# Editing a minibinder against a four helix bundle protein

The target is a four helix bundle protein from a Planctomycetota bacterium.

Target sequence: MRFEELRVWQEARKLVRDVHVALKHLRNDAGLGDQMRRAAISVVSNIAEGNDRGTSREFRQFLIIARGSCGELRAQLYVASDLGYLDEGRFTELTTQASVLSKMLSAFIASLTKQ

Starting binder: SKGEKLTAEEVREIAEKVLMGNFSEALDVLNRYKDRFVPPAGIEFLLSYVRKTAGLEPEDRKAGKLALADAILLHLEEEEREEFNRLWKERLEQ

Structure prediction before any mutation:
Amino acid sequence: MRFEELRVWQEARKLVRDVHVALKHLRNDAGLGDQMRRAAISVVSNIAEGNDRGTSREFRQFLIIARGSCGELRAQLYVASDLGYLDEGRFTELTTQASVLSKMLSAFIASLTKQ
Amino acid sequence: SKGEKLTAEEVREIAEKVLMGNFSEALDVLNRYKDRFVPPAGIEFLLSYVRKTAGLEPEDRKAGKLALADAILLHLEEEEREEFNRLWKERLEQ
């Protein structure tokens, strides 16, 4: 199985792109943009690594890490909005994407839990 | 019976019901073929999760269907996955 085939990975990839686009012109942000980009990349990277480890148990462990990074990004989106770095439309779009992705990760993690 | 292949027709039925059906139809088709998915207990756990979180909001349904698609893919051979992914992409672009 190639990780590129997974919807959860495809959605994470799209989120990375959309976060990058939303922050492209951000300047003097005390490093928040770099933290958000790193959190988004962590989601996509952990899904891919978990898939390539080859066992369901390892895949599940990496998906849990990816879900944690997705939650980190969701929190950072609120901060970015509060500081005026994101307009309301972009904030809503990105938080919705991250929420859907987190729910996908949770469902997928649950599918891998049996003995 | 482990490793029994799904036919192209069976793959199409699964993909169409998961993509085009309501959650009840998607869950029914997965239950029908659950013995073809290894481990069967894994898919049953996903079905239970989807039932609980396939709430009334559209975004919860979307997340549940996408997770079901990925769970199915883990149990398909390469040719079957290619057919499933092709049908999924074709239908979502409508």
């Amino acid at each position: 199985m190639r990780f590129e085939e997974l919807r959860v990975w495809q959605e994470a990839r799209k989120l990375v792109r959309d976060v990058h686009v939303a922050l492209k012109h951000l300047r003097n942000d005390a490093g928040l943009g770099d933290q958000m980009r790193r959190a988004a990349i962590s989601v996509v990277s952990n899904i891919a690594e978990g898939n390539d480890r080859g066992t369901s148990r390892e895949f599940r462990q990496f998906l849990i890490i990816a879900r944690g990074s997705c939650g980190e990004l969701r929190a950072q989106l609120y901060v970015a909005s509060d500081l005026g770095y994101l307009d309301e439309g972009r904030f809503t779009e990105l938080t919705t994407q991250a929420s859907v992705l987190s729910k996908m990760l949770s469902a997928f993690i649950a599918s891998l839990t049996k003995q | 019976s482990k490793g029994e292949k799904l036919t192209a027709e069976e793959v199409r039925e699964i993909a169409e019901k998961v993509l085009m059906g309501n959650f009840s139809e998607a869950l029914d088709v997965l239950n029908r073929y659950k013995d073809r998915f290894v481990p069967p207990a894994g898919i049953e756990f996903l079905l239970s999760y989807v039932r609980k979180t396939a709430g009334l909001e559209p975004e919860d349904r979307k997340a549940g269907k996408l997770a079901l698609a990925d769970a199915i893919l883990l149990h398909l051979e390469e040719e079957e996955r290619e057919e499933f992914n092709r049908l999924w992409k074709e239908r979502l672009e409508q």

All structures and effects on binding described here are computed predictions, not measurements.

## p.Leu66Ile/p.Arg81Trp

What do isoleucine in the binder's helix 4 and tryptophan in its helix 5 do? Predicted binding is much weaker, and the parent stays. Leu66 rests against target Arg7 and Met104, while Arg81 lies against target Met1 and forms a salt bridge with Glu5. Tryptophan cannot supply that charge, but the variant has no reliable pose, and neither edit can be singled out.

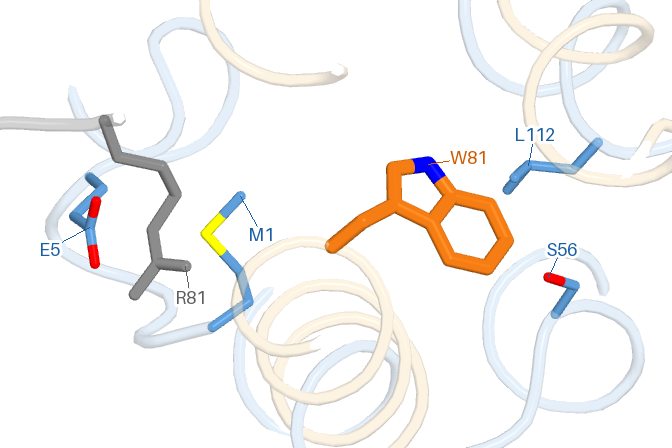
p.Arg81Trp laid onto the parent's pose near target Met1 and Glu5, with the old side chain gray, the new one orange and target residues blue. Here and below, any dashes link polar atoms that lie close in one sampled model; the text counts only contacts that most of the models share.

## p.Asp70Thr/p.Asn85Trp

How do threonine at 70 and tryptophan at 85 fare? They are predicted to weaken binding greatly. In the parent, Asp70 in helix 4 hydrogen-bonds to the backbone of target Arg7 and Val8, and Asn85 in helix 5 to target Glu5 and Arg7. The variant cannot be placed with confidence, possibly because the new shapes disrupt this polar network.

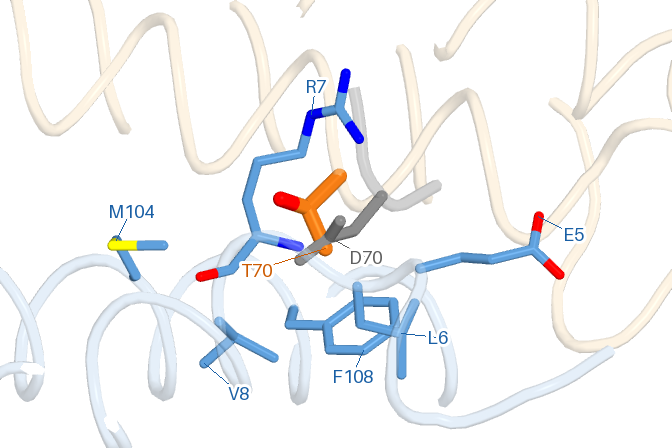
p.Asp70Thr laid onto the parent's pose near target Leu6, Arg7, Val8 and Phe108.

## p.Tyr49Leu/p.Asp60Glu

What about leucine in helix 3 and glutamate in helix 4? The variant is predicted to bind more weakly, and its pose is uncertain. The parent's Tyr49 covers target Ala107 and Ala110, and Asp60 pairs with target Lys103. Leucine offers less surface, and glutamate holds the same charge farther out, so either could spoil the fit.

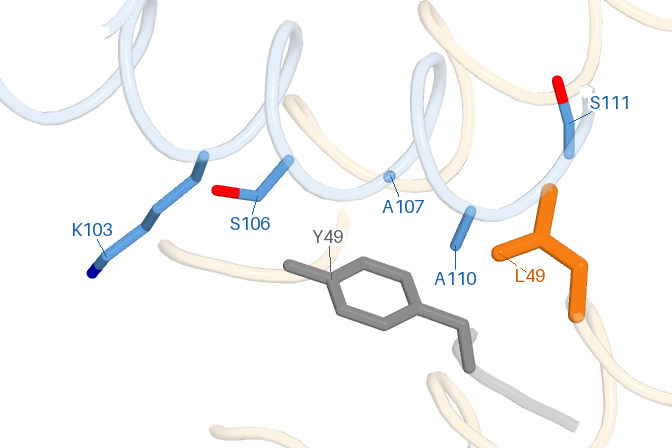
p.Tyr49Leu with target Ala107, Ala110 and Ser111.

## p.Arg81Ser/p.Asn85His

What happens with serine and histidine in helix 5? Predicted binding is far weaker, with no dependable pose. Both Arg81 and Asn85 engage target Glu5 in the parent. Serine is short and uncharged, and histidine arranges its hydrogen-bonding atoms differently from asparagine, so polarity alone appears insufficient.

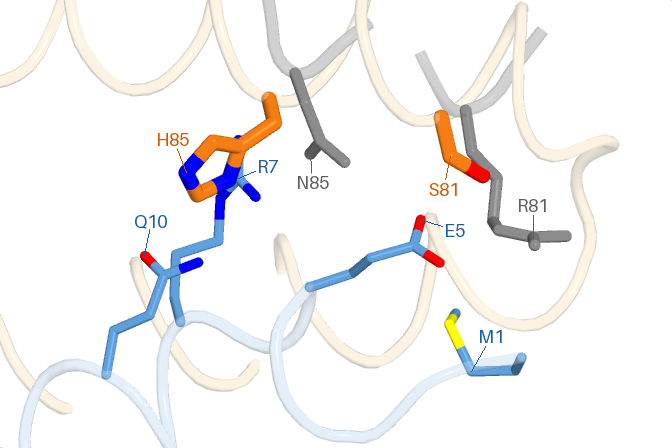
p.Arg81Ser/p.Asn85His laid onto the parent's pose near target Met1, Glu5 and Arg7.

## p.Ala67Lys

What does lysine do at 67, in helix 4? This single edit is predicted to be very harmful. Ala67 sits against target Ala107, where the helices approach closely. No trustworthy pose emerges, but a long, charged side chain probably suits this tight, nonpolar spot poorly.

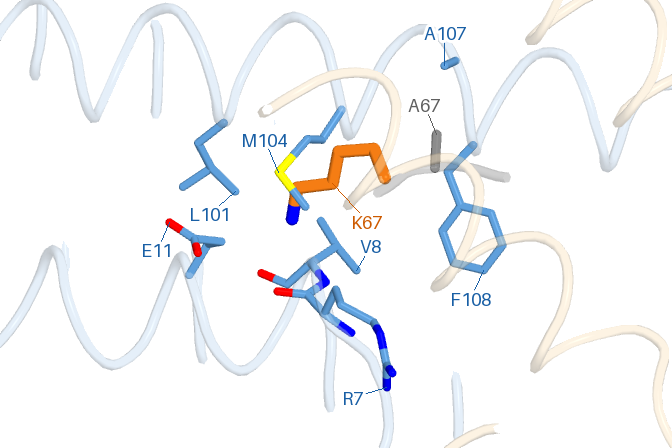
p.Ala67Lys laid onto the parent's pose near target Met104, Ala107 and Phe108.

## p.Leu66Met/p.Arg81Leu

How does the binder respond to methionine at 66 and leucine at 81? It is predicted to bind much more weakly, without a settled pose. Methionine could plausibly follow Leu66 in lying against target Arg7 and Met104, but leucine cannot reproduce Arg81's salt bridge with target Glu5. As in the first trial, the two effects are inseparable.

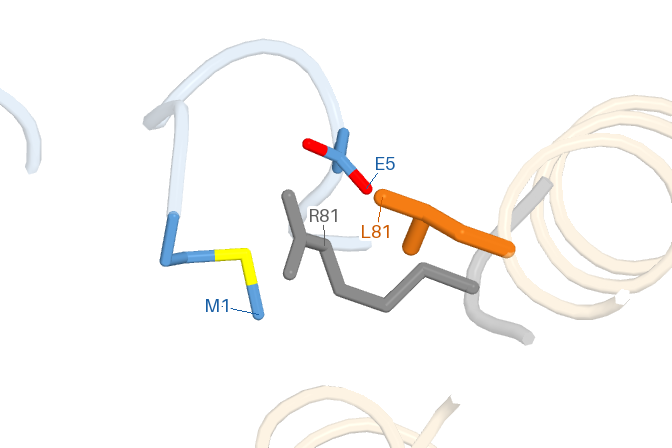
p.Arg81Leu laid onto the parent's pose near target Met1 and Glu5.

## p.Val18Glu/p.Glu57Asp

What comes of these two loop edits? They are predicted to strengthen binding, and the variant becomes the parent. Position 18 makes no lasting target contact before or after. Glu57 had none either, but Asp57 forms a salt bridge with target Lys103, joining binder Glu59 and Asp60. The shorter acid may place its charge better, though the edit is not tested alone. Elsewhere, binder Phe45 gains contact with target Ser111, and Ala67 loses contact with target Ala107.

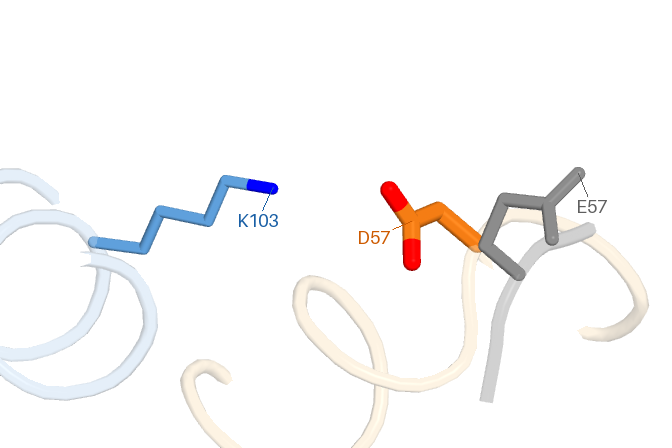
p.Glu57Asp with target Lys103.

## p.Leu46Gln/p.Leu73Phe

What do glutamine in helix 3 and phenylalanine in helix 4 bring? Predicted binding is much weaker, so the parent stays. Gln46 keeps leucine's contacts with target Ala107 and Ser111 and adds a hydrogen bond to the Ala107 backbone. Phe73 reaches beyond target Met1 to Glu5 and Leu6, and binder Asp70 gains a salt bridge with target Arg7.

However, binder Arg81 loses its salt bridge with target Glu5, and Ala67 its contact with target Phe108. The larger ring may crowd the area around Glu5. New contacts need not make up for the ones they displace.

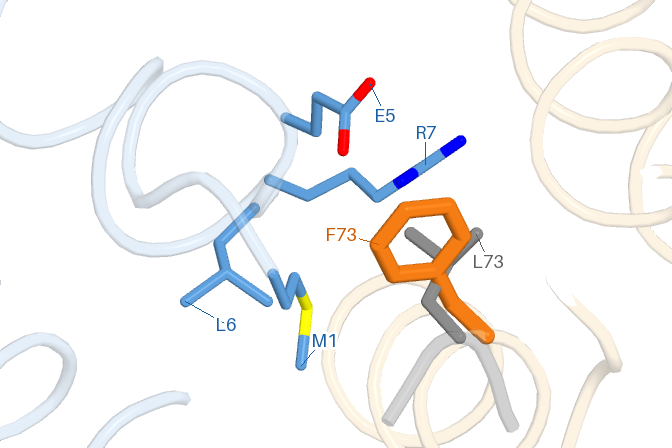
p.Leu73Phe with target Met1, Glu5, Leu6 and Arg7.

## p.Glu16Gly/p.Leu47Ala

What follows from smaller residues in helices 1 and 3? The variant is predicted to bind more tightly and takes over as the parent. Neither position touches the target consistently, before or after, so the contacts do not explain the gain.

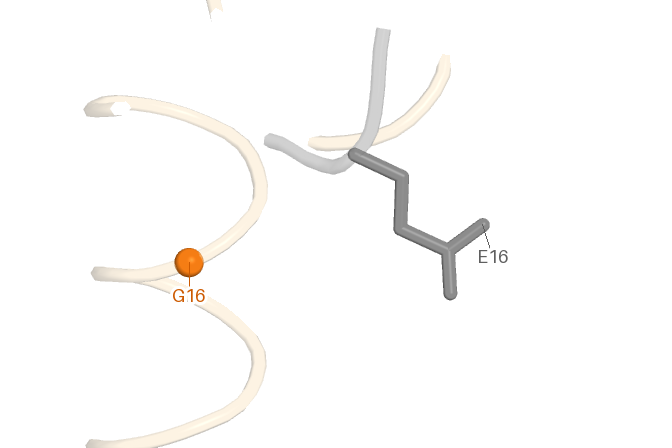
p.Glu16Gly, with the old binder laid onto the new pose and no target residue close enough to draw.

## p.Asp57Glu/p.Arg81Ile

How do glutamate at 57 and isoleucine at 81 perform? They are predicted to weaken binding sharply, leaving no reliable pose. Both edits replace salt-bridge partners: Asp57 pairs with target Lys103, and Arg81 with target Glu5. The starting binder holds a pose with Glu57, which casts suspicion on Ile81 without proving it responsible.

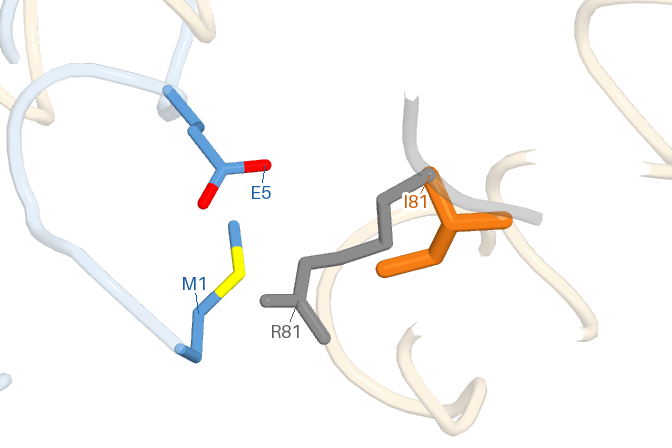
p.Arg81Ile laid onto the parent's pose near target Met1 and Glu5.

## p.Ala63Val/p.Asp70Asn

What is the effect of valine and asparagine in helix 4? The pair is predicted to be very harmful, and the pose is uncertain. Ala63 fits against target Lys103 and Met104, where branched valine may lack room. Asparagine is about the size of Asp70 but uncharged, so it may accept hydrogen bonds from the target's Arg7 and Val8 backbone less well.

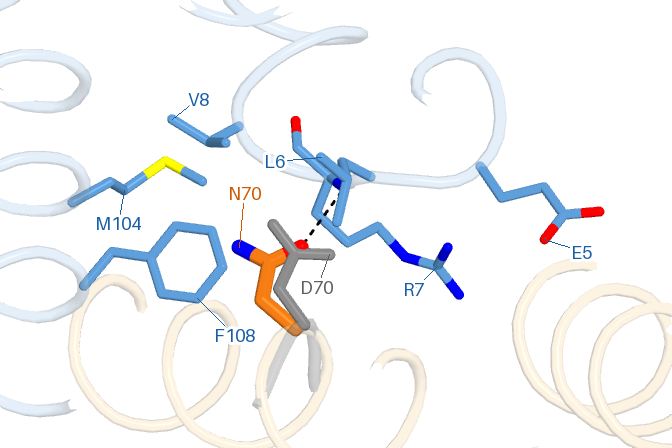
p.Asp70Asn with target Leu6, Arg7, Val8 and Phe108.

## p.Ala63Val/p.Leu66Lys

And valine at 63 with lysine at 66? Predicted binding is far weaker, with no convincing pose. The parent's Leu66 touches target Arg7, Glu11 and Met104. Lysine might pair with Glu11, but would also bring positive charge near Arg7 and a less hydrophobic partner to Met104. Crowding by Val63 is another possible cause.

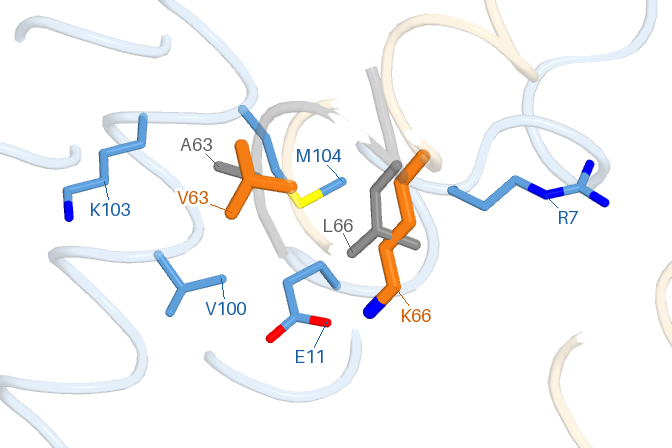
p.Ala63Val/p.Leu66Lys with target Arg7, Glu11, Lys103 and Met104.

## p.Ala8Pro

What does proline do in helix 1? It is predicted to weaken binding and is not kept. Neither residue at position 8 makes a stable target contact, so the interface offers no explanation. Proline's rigid backbone might alter the binder's own structure.

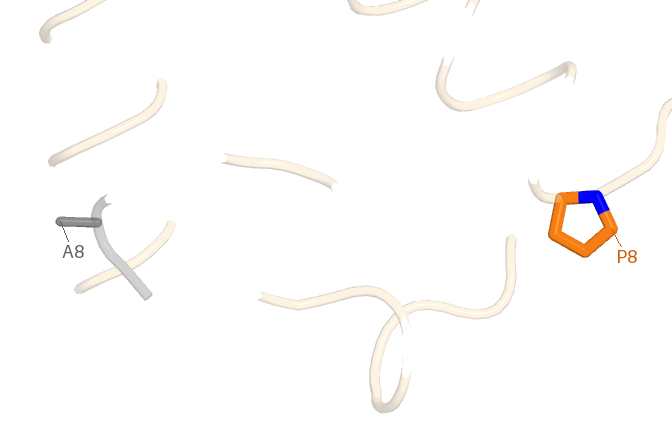
p.Ala8Pro, with the old binder laid onto the new pose and no target residue within drawing range.

## p.Leu46Glu/p.Ala63Leu

How do glutamate at 46 and leucine at 63 turn out? The variant is predicted to bind far more weakly and cannot be positioned reliably. Glutamate puts a charge where Leu46 meets the target's uncharged Ala107 and Ser111. Leucine adds bulk where Ala63 meets target Lys103 and Met104. Either mismatch could contribute.

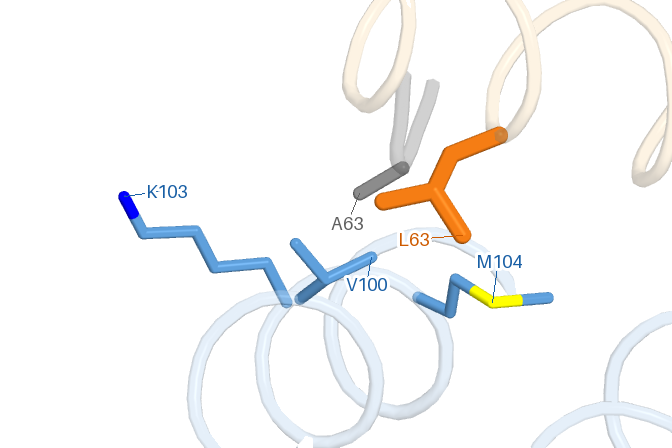
p.Ala63Leu laid onto the parent's pose near target Val100, Lys103 and Met104.

## p.Thr53Ser

What happens when position 53 in helix 3 loses a methyl group? Predicted binding is weaker, and the parent is retained. Neither threonine nor serine here has a persistent target contact. Binder Tyr49 gains one with target Ala107, which does not account for the decline.

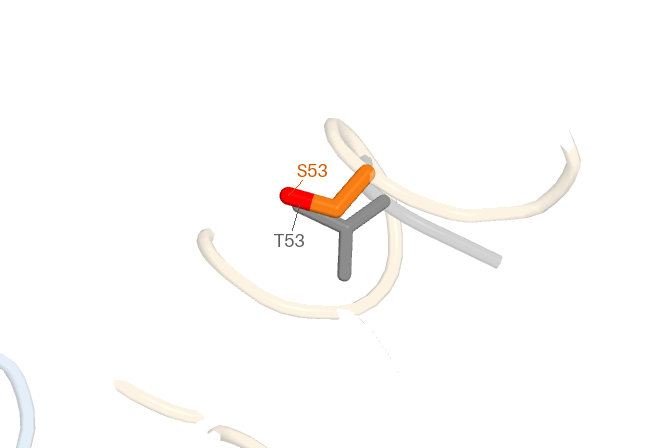
p.Thr53Ser, with no target residue near enough to show.

## p.Lys65Leu

What does leucine do at 65, in helix 4? It is predicted to strengthen binding greatly, and the edit is kept. Neither Lys65 nor Leu65 contacts the target steadily, yet the interface changes. Binder Ala41 loses target Lys114, and Phe45 loses target Ala110 and Ser111. In helix 2, binder Phe23 now meets target Ala107, and Leu27 meets target Ala110 and Ser111. The hydrophobic leucine may change how the binder's helices pack together, bringing helix 2 to the target.

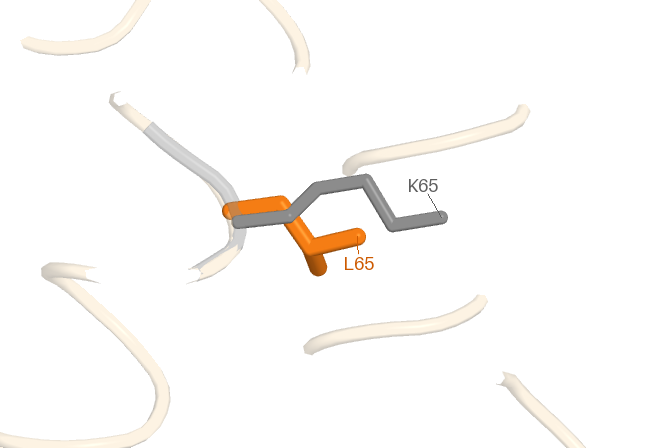
p.Lys65Leu, with no target residue close enough to draw.

## The resulting design

The best design carries p.Glu16Gly/p.Val18Glu/p.Leu47Ala/p.Glu57Asp/p.Lys65Leu. It is predicted to bind much more tightly than the starting binder, with a confidently modelled interface.

Final binder: SKGEKLTAEEVREIAGKELMGNFSEALDVLNRYKDRFVPPAGIEFLASYVRKTAGLDPEDRKAGLLALADAILLHLEEEEREEFNRLWKERLEQ

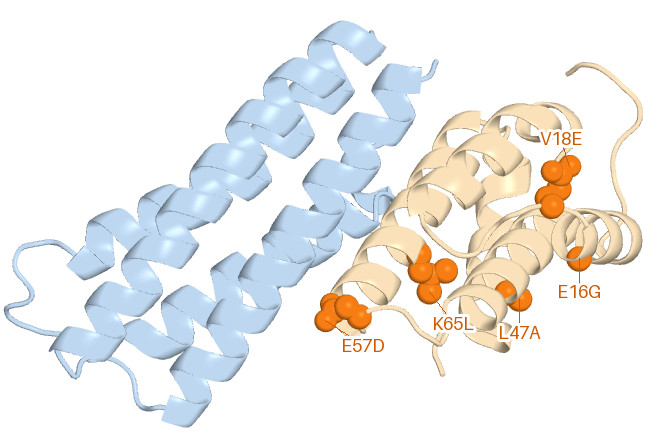
The final complex, with the target pale blue, the binder pale orange and side chains that differ from the start as orange spheres.

## What this target wants

The predictions favor a binder anchored by helix 4. Small Ala63 and Ala67 sit close to target Lys103, Met104, Ala107 and Phe108, while hydrophobic Leu66, Leu73 and Leu74 cover target Met104, Met1 and Phe108.

Polar contacts flank this patch. On one side, binder Asp57, Glu59 and Asp60 surround target Lys103 with negative charge. On the other, binder Asp70 hydrogen-bonds to the backbone of target Arg7 and Val8, Arg81 pairs with target Glu5, and Asn85 and Trp88 engage target Arg7.

Around target Ala107, Ala110 and Ser111, the favored partners are hydrophobic: Phe23 and Leu27 in the final binder, with Asp28 beside them pairing with target Lys114.

The predictions argue against lysine at binder position 67. They also discourage enlarging Ala63 or Leu73 and replacing Leu66, Asp70, Arg81 or Asn85, although those edits come only in pairs. Positions outside the interface deserve attention too: p.Ala8Pro and p.Thr53Ser are predicted to be harmful, while every retained edit falls at a position that had no lasting target contact beforehand.